# Substitutions in a nanobody against a DUF982 protein

A helical phenylalanine, its ring within reach of several binder side chains, marked the site on this target, a DUF982 domain-containing protein from Hyphomicrobiales. All structures here were predicted, and the binding outcomes were computed from them rather than measured.

Target: MRDSWETPVKVMFNGDTRDSASTMDAADCVFSCCPEESGPVYDTAMRCFAEVFDERQSPTKARDAFVELIESSPSIEIVATR

Starting nanobody: QVQLVESGGGLVQAGGSLRLSCVVSGSVFGGYLMGWYRQAPGKQRELVAAIHYGGNTFYVDSVKGRFTISKDNAKKTVYLQMNSLKPEDTADYFCNLWLRADGAEVVWGQGTQVTVSS

Co-folded model of the target and the binder:
């Protein structure tokens, strides 16, 4: 049980909020909310998620990559990271 | 328990095509995310393409326009159609499935070799 973040990331998309508390939650959020996203930040996040799934990366690094992606996206905003 | 079996690899000339299949067996509902990864000799395994249970897909830049990931839920199978193959696509190809079961589990297949000759 290693894919769990102590501090979830809460985001808002189209008036709906989502909590992401794991790399899987983050991947689900990105595929659901950012299906047409592209660019270096998006690619880095997806590769980072893939590395966590391959047990070559820490879930904390995936959380950081997810936060950076959301902060760079005009469609999604961070509500809380508590 | 869940098992994944890849097939469809082989030797192909540059410019050719192959279709890989990944059959999921066991008593599992569809996972949230399925992916194809590849590992070239002496390199780390890397993501190639992924497909979400909702149908949305991701491709790494090196395969966009050439590879297509798809799924057939009735057959519990994920496909990777590989067109315009290049020697740098030579690798072992693995599928995986991320399960949203208690404790979040990732299952890997044993791989299928793709060799692209020039």

Numbering is sequential along each chain and follows no antibody scheme. The phenylalanine, target F31, initially met binder L33 in CDR1 and H52 and F58 in CDR2. Around it, the target offered nonpolar M24, M46, A50 and F53 and acidic D25, D28, D43 and D54.

## G31→I and L33→I

This CDR1 variant was predicted to bind better than the starting nanobody. Binder I31 reached target D28, where glycine had made no lasting contact. Binder I33 kept target M24 and F31 while exchanging F53 for A27. Either branched side chain may have improved the fit, and both entered the working design.

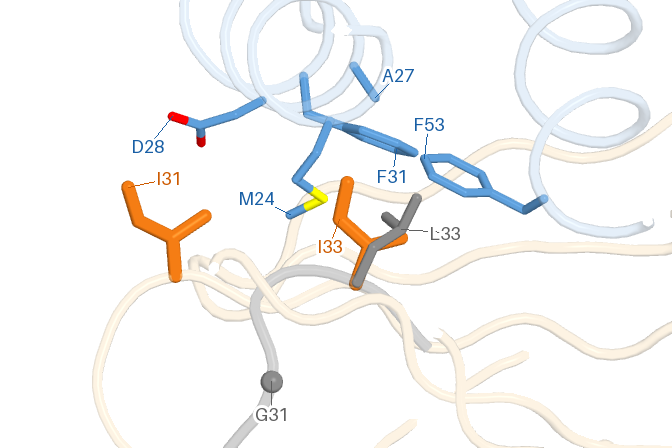
G31→I and L33→I, with old side chains gray, new ones orange, and target M24, A27, D28, F31 and F53 blue. The close-ups each come from a single predicted structure, whose polar contacts are dashed; the text follows the consensus of the predictions, so the two can differ.

## I31→R and F58→R

Judged against the working design, this pair conferred greatly diminished predicted binding. Binder R31 formed a salt bridge with target D28 but approached the like-charged R18. Binder R58 paired with target E37 and hydrogen-bonded to nearby backbone, abandoning Y42, D43 and M46. The new polar contacts apparently could not repay the repulsion or the lost aromatic packing.

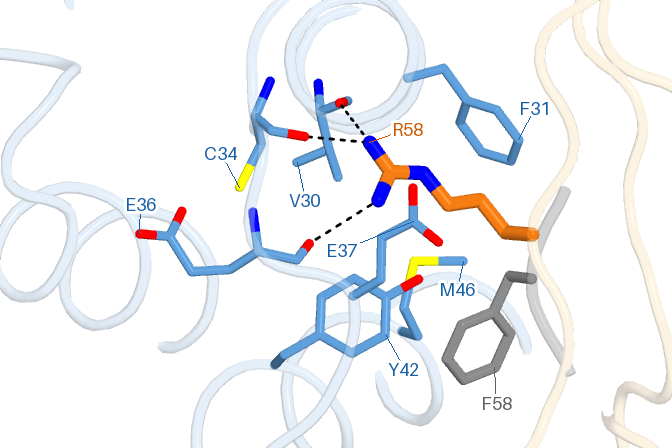
F58→R among target V30, F31, E37, Y42 and M46.

## F58→S and R100→F

With these substitutions, predicted affinity fell sharply. Binder S58 lost the ring's contacts. In CDR3, F100 gave up the salt bridge to target D25 and settled against A27, M46, F49, A50 and F53. The nanobody docked differently, so these contacts belonged to another arrangement altogether.

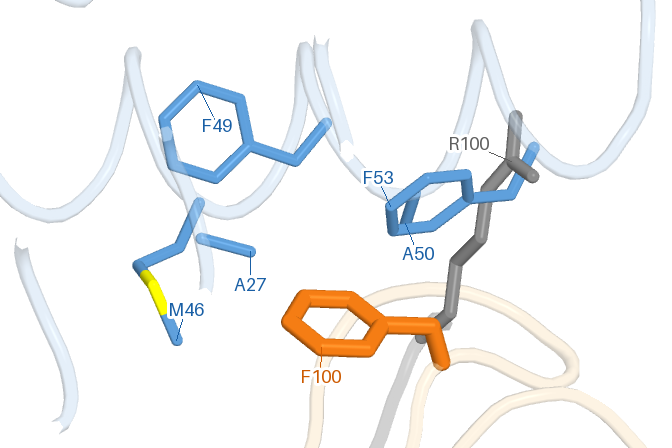
R100→F near target A27, M46, F49, A50 and F53, with the old binder superimposed on the new pose.

## F58→Q and L99→T

This variant was expected to bind far worse. It could not be placed reliably on the target, leaving its contacts unknown. Binder F58 had lain against target F31, Y42, D43 and M46, whereas L99 in CDR3 only grazed target M24, so losing the ring was the likelier cause.

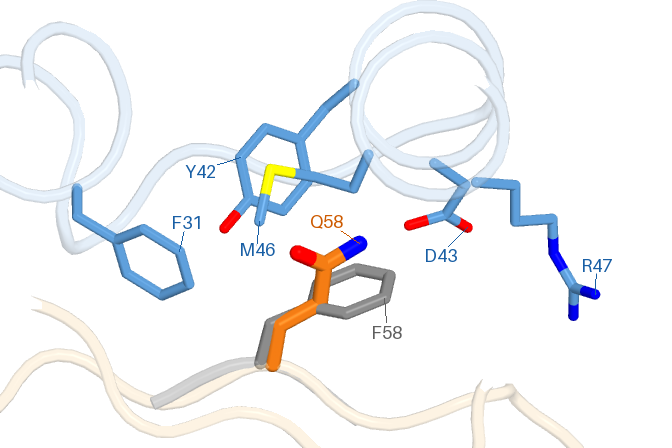
F58→Q overlaid on the earlier pose, beside target F31, Y42, D43 and M46.

## I33→N and T57→L

Relative to the working design, these substitutions greatly weakened computed binding, and no dependable arrangement emerged. Binder T57 in CDR2 had been marginal, but I33 had covered target M24, A27 and F31. A polar amide plausibly suited that oily patch poorly, although it was not tested alone.

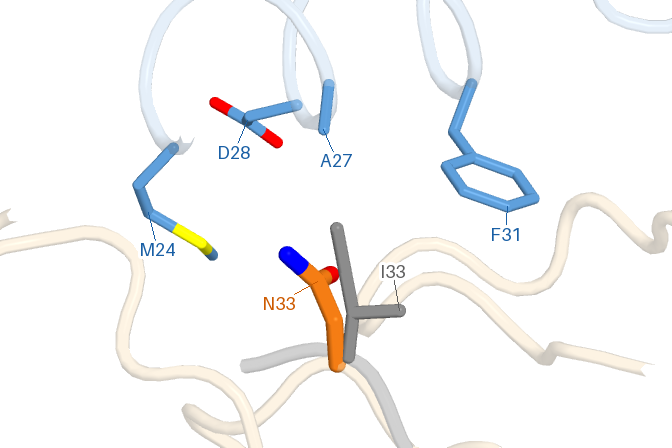
I33→N overlaid on the earlier pose, beside target M24, A27, D28 and F31.

## I31→T, W98→R and R100→S

With this trio introduced, expected affinity dropped steeply, and the nanobody's placement became uncertain. The substitutions removed binder I31 from target D28, the CDR3 ring of W98 from target A27, A50 and F53, and the charge paired with target D25. Putting arginine against a nonpolar surface may have added to the cost.

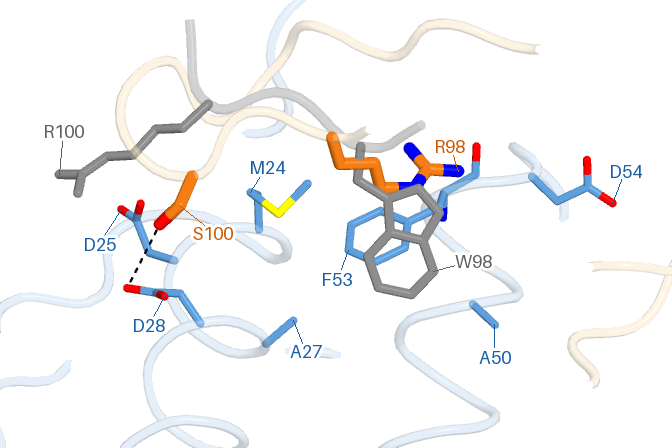
W98→R and R100→S with target D25, A27, A50 and F53.

## Y53→F and A104→G

This variant was predicted to bind about equally and was not adopted. Binder position 53 in CDR2 skimmed target D28 with or without its hydroxyl. In CDR3, G104 lost alanine's contact with target D3, apparently at little cost.

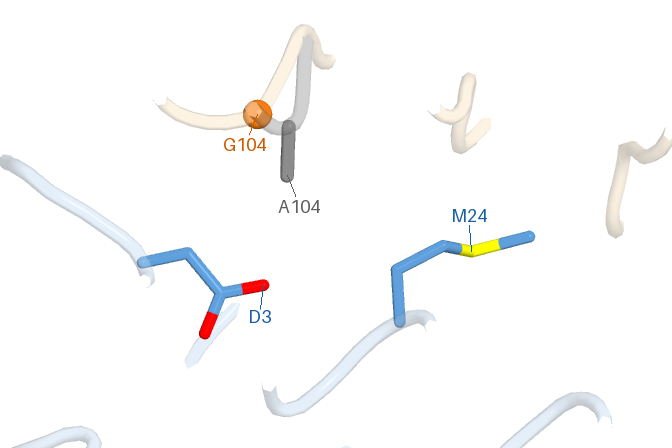
A104→G beside target D3 and M24.

## Y53→F and L99→F

Against the working design, this pair conferred essentially no change in predicted binding and was set aside. Binder F53 still only brushed target D28, as F99 did target M24. Binder I31 gained contact with target M24 without evident benefit.

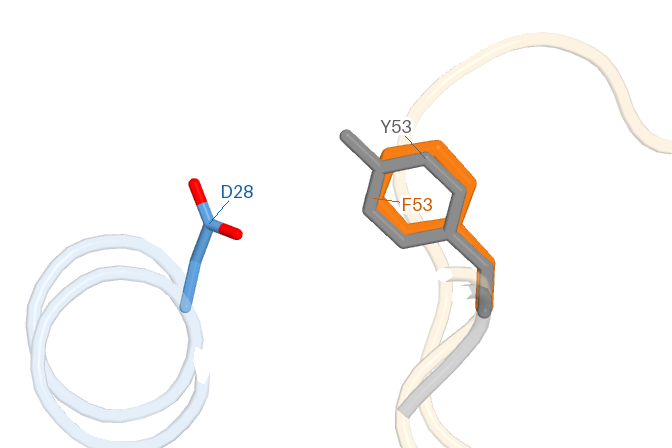
Y53→F beside target D28.

## Y32→A and Y53→R

With these substitutions, modelled affinity fell. Binder position 32 in CDR1 remained marginal to target M24, and R53 formed no salt bridge with target D28. Binder I31 and I33 lost target D28 and M24 respectively, and framework Y37 lost its hydrogen bond to target A50. One or both replaced tyrosines may have helped position their neighbours.

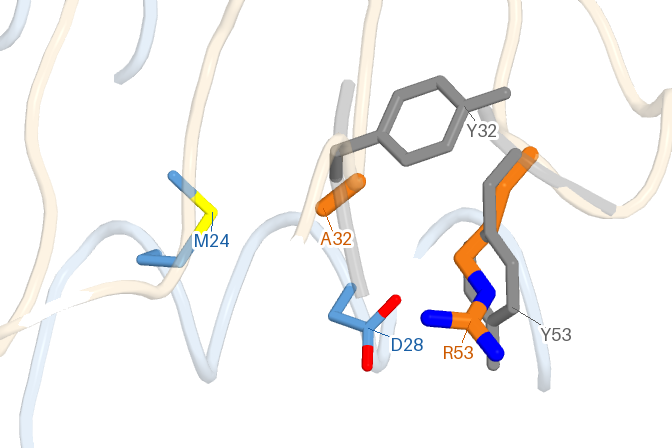
Y32→A and Y53→R near target M24 and D28.

## W98→L and A101→G

This CDR3 variant was predicted to bind better, and it became the working design. Binder L98 retained target F53 and traded A27 and A50 for M24, which binder A104 now also reached. Binder position 101 stayed off the target. Leucine may have fitted more comfortably, or glycine may have relaxed the loop.

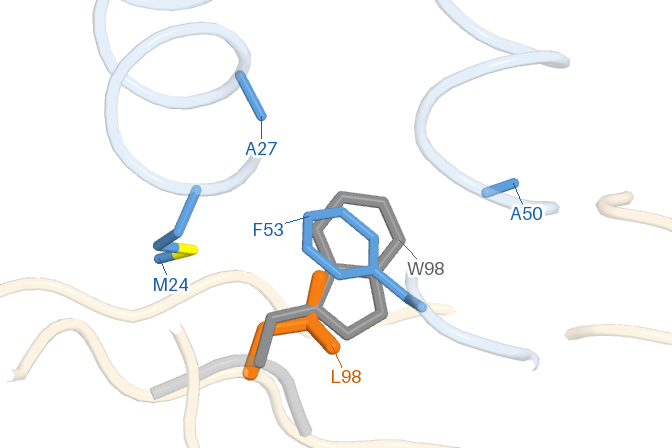
W98→L among target M24, A27, A50 and F53.

## I31→M and G103→F

Compared with the new working design, this pair gave much poorer predicted binding. Binder M31 lost target D28, and F103 in CDR3 found no stable partner. Binder I33 also slipped from target M24, and A104 from target F53. Added hydrophobic bulk perhaps disturbed the loops without being buried.

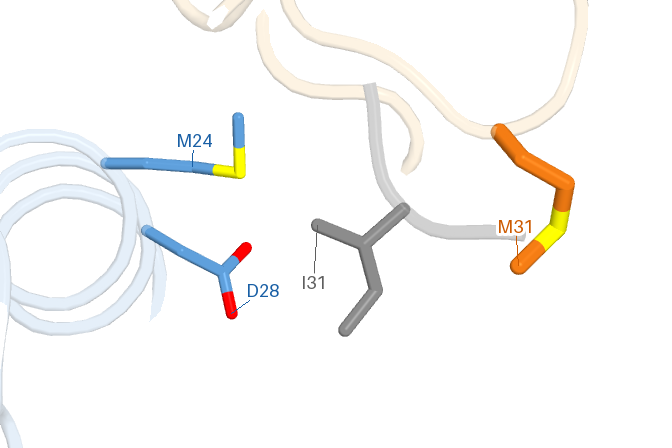
I31→M near target M24 and D28.

## T57→W and L99→I

With these substitutions, computed affinity held steady, and neither was kept. Binder W57 only skirted target F31 and P35, while I99, like leucine, hardly reached target M24. Both positions seemed peripheral.

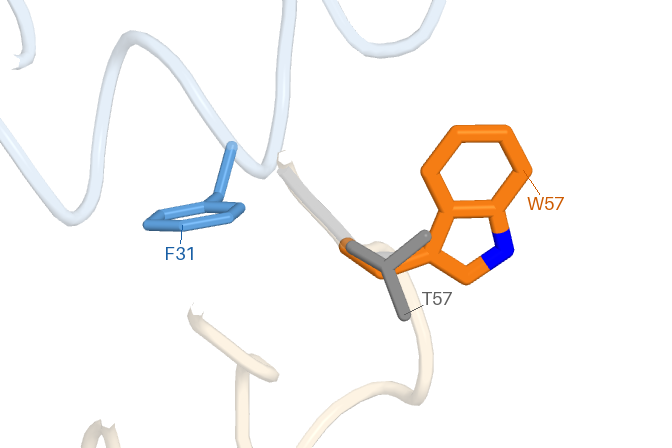
T57→W beside target F31.

## F58→L and L98→A

This variant was expected to bind far worse. Binder L58 still met target F31, Y42 and M46, though with a smaller side chain. Binder A98 lost target M24, and A104 lost target M24 and F53. Thinner packing at either substituted position could explain the decline.

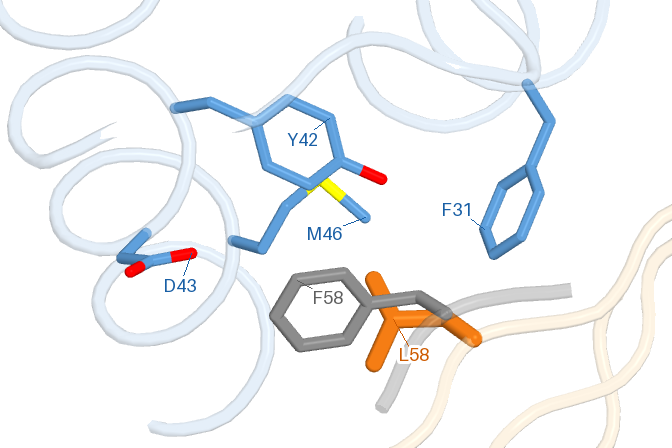
F58→L among target F31, Y42, D43 and M46.

## A50→W, R100→K and A104→L

Judged against the working design, this trio conferred improved predicted binding, and all were carried forward. Binder A50 in CDR2 had scarcely reached target F31, whereas tryptophan spread across target F31, M46, F49, A50 and F53. Binder L104 added target M1 and D3 to its neighbours, with a backbone hydrogen bond to M1. Binder K100 kept the salt bridge to target D25 but lost D28 and M24. Filling unused space plausibly drove the gain, though no substitution was isolated.

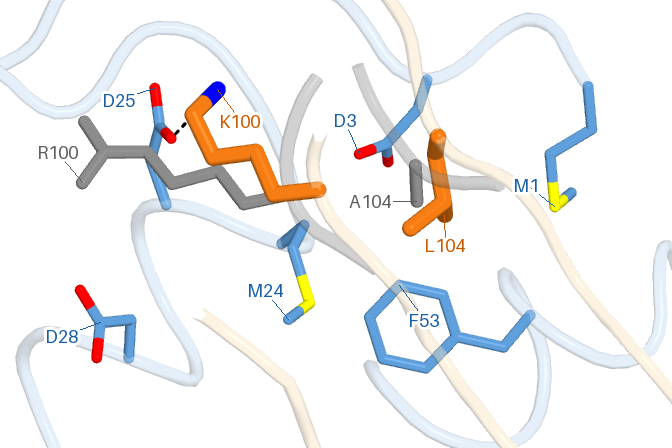
A104→L and R100→K with target M1, D3, M24, D25, D28 and F53.

## F58→I and L104→M

With this pair introduced, predicted affinity fell a long way. Binder M104 preserved leucine's contacts, but I58 lost target Y42 and D43, and binder W50 lost target M46. This pointed to position 58, where a branched chain seemed unable to replace a flat ring.

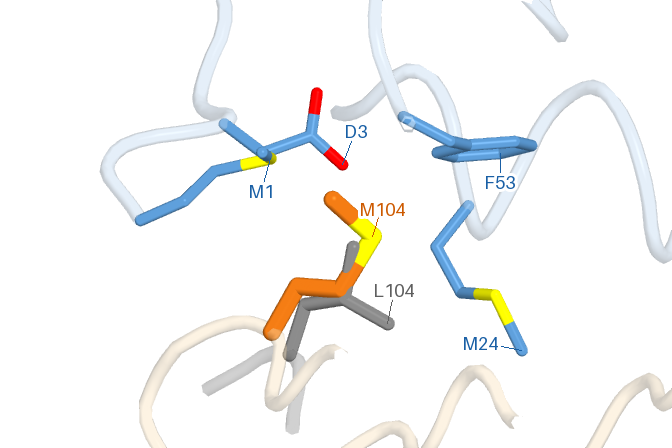
L104→M among target M1, D3, M24 and F53.

## Y53→M and L98→P

This variant was predicted to bind worse. Binder P98 still met target M24 and F53, and M53 lost only a glancing contact with target D28, so the direct contacts explained little. The loops may have shifted, since binder I31 and I33 each lost some packing.

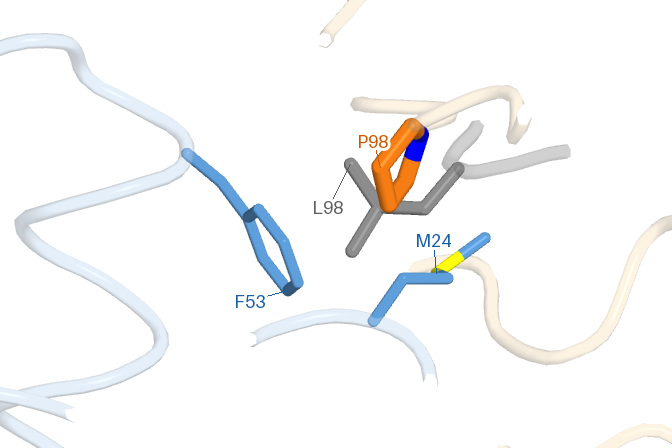
L98→P beside target M24 and F53.

## W50→A, F58→Y and L98→I

Relative to the working design, these substitutions diminished expected binding. Binder Y58 kept most of its packing and hydrogen-bonded to target D43, while I98 retained target M24 and F53. Removing tryptophan's broad coverage was the likeliest cost, although binder K100 also lost its salt bridge.

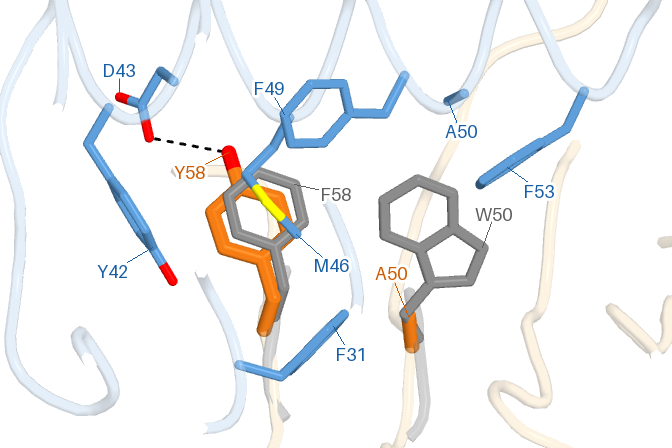
F58→Y and W50→A with target F31, Y42, D43, M46, F49, A50 and F53.

## The resulting design

The best design combined G31→I, L33→I, A50→W, W98→L, R100→K, A101→G and A104→L, and it was predicted to bind far better than the start.

Final nanobody: QVQLVESGGGLVQAGGSLRLSCVVSGSVFGIYIMGWYRQAPGKQRELVAWIHYGGNTFYVDSVKGRFTISKDNAKKTVYLQMNSLKPEDTADYFCNLLLKGDGLEVVWGQGTQVTVSS

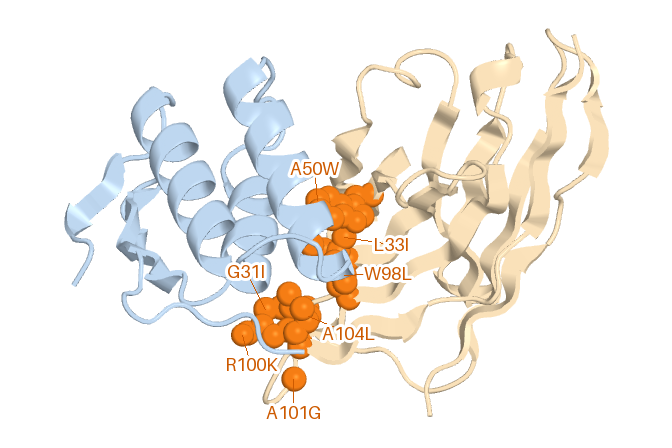
The final complex, with the target pale blue, the binder pale orange and the substituted side chains as orange spheres.

## What this target wants

The predictions favored broad nonpolar coverage of target M24, F31, M46 and F53. On the binder, that meant aromatic rings at 50 and 58, isoleucine at 31 and 33, and leucine at 98 and 104. Polar contacts bordered this core: binder K100 paired with target D25, H52 with target D28, and framework R45 and Q44 with target D54 and R56 respectively.

The predictions disfavored every variant that replaced binder F58, as well as those with a polar residue at 33, with arginine, alanine or proline at 98, or with I31 replaced. Extra bulk at binder 57, 99 or 103 brought no evident gain. Because substitutions always came in groups, these preferences remain inferences.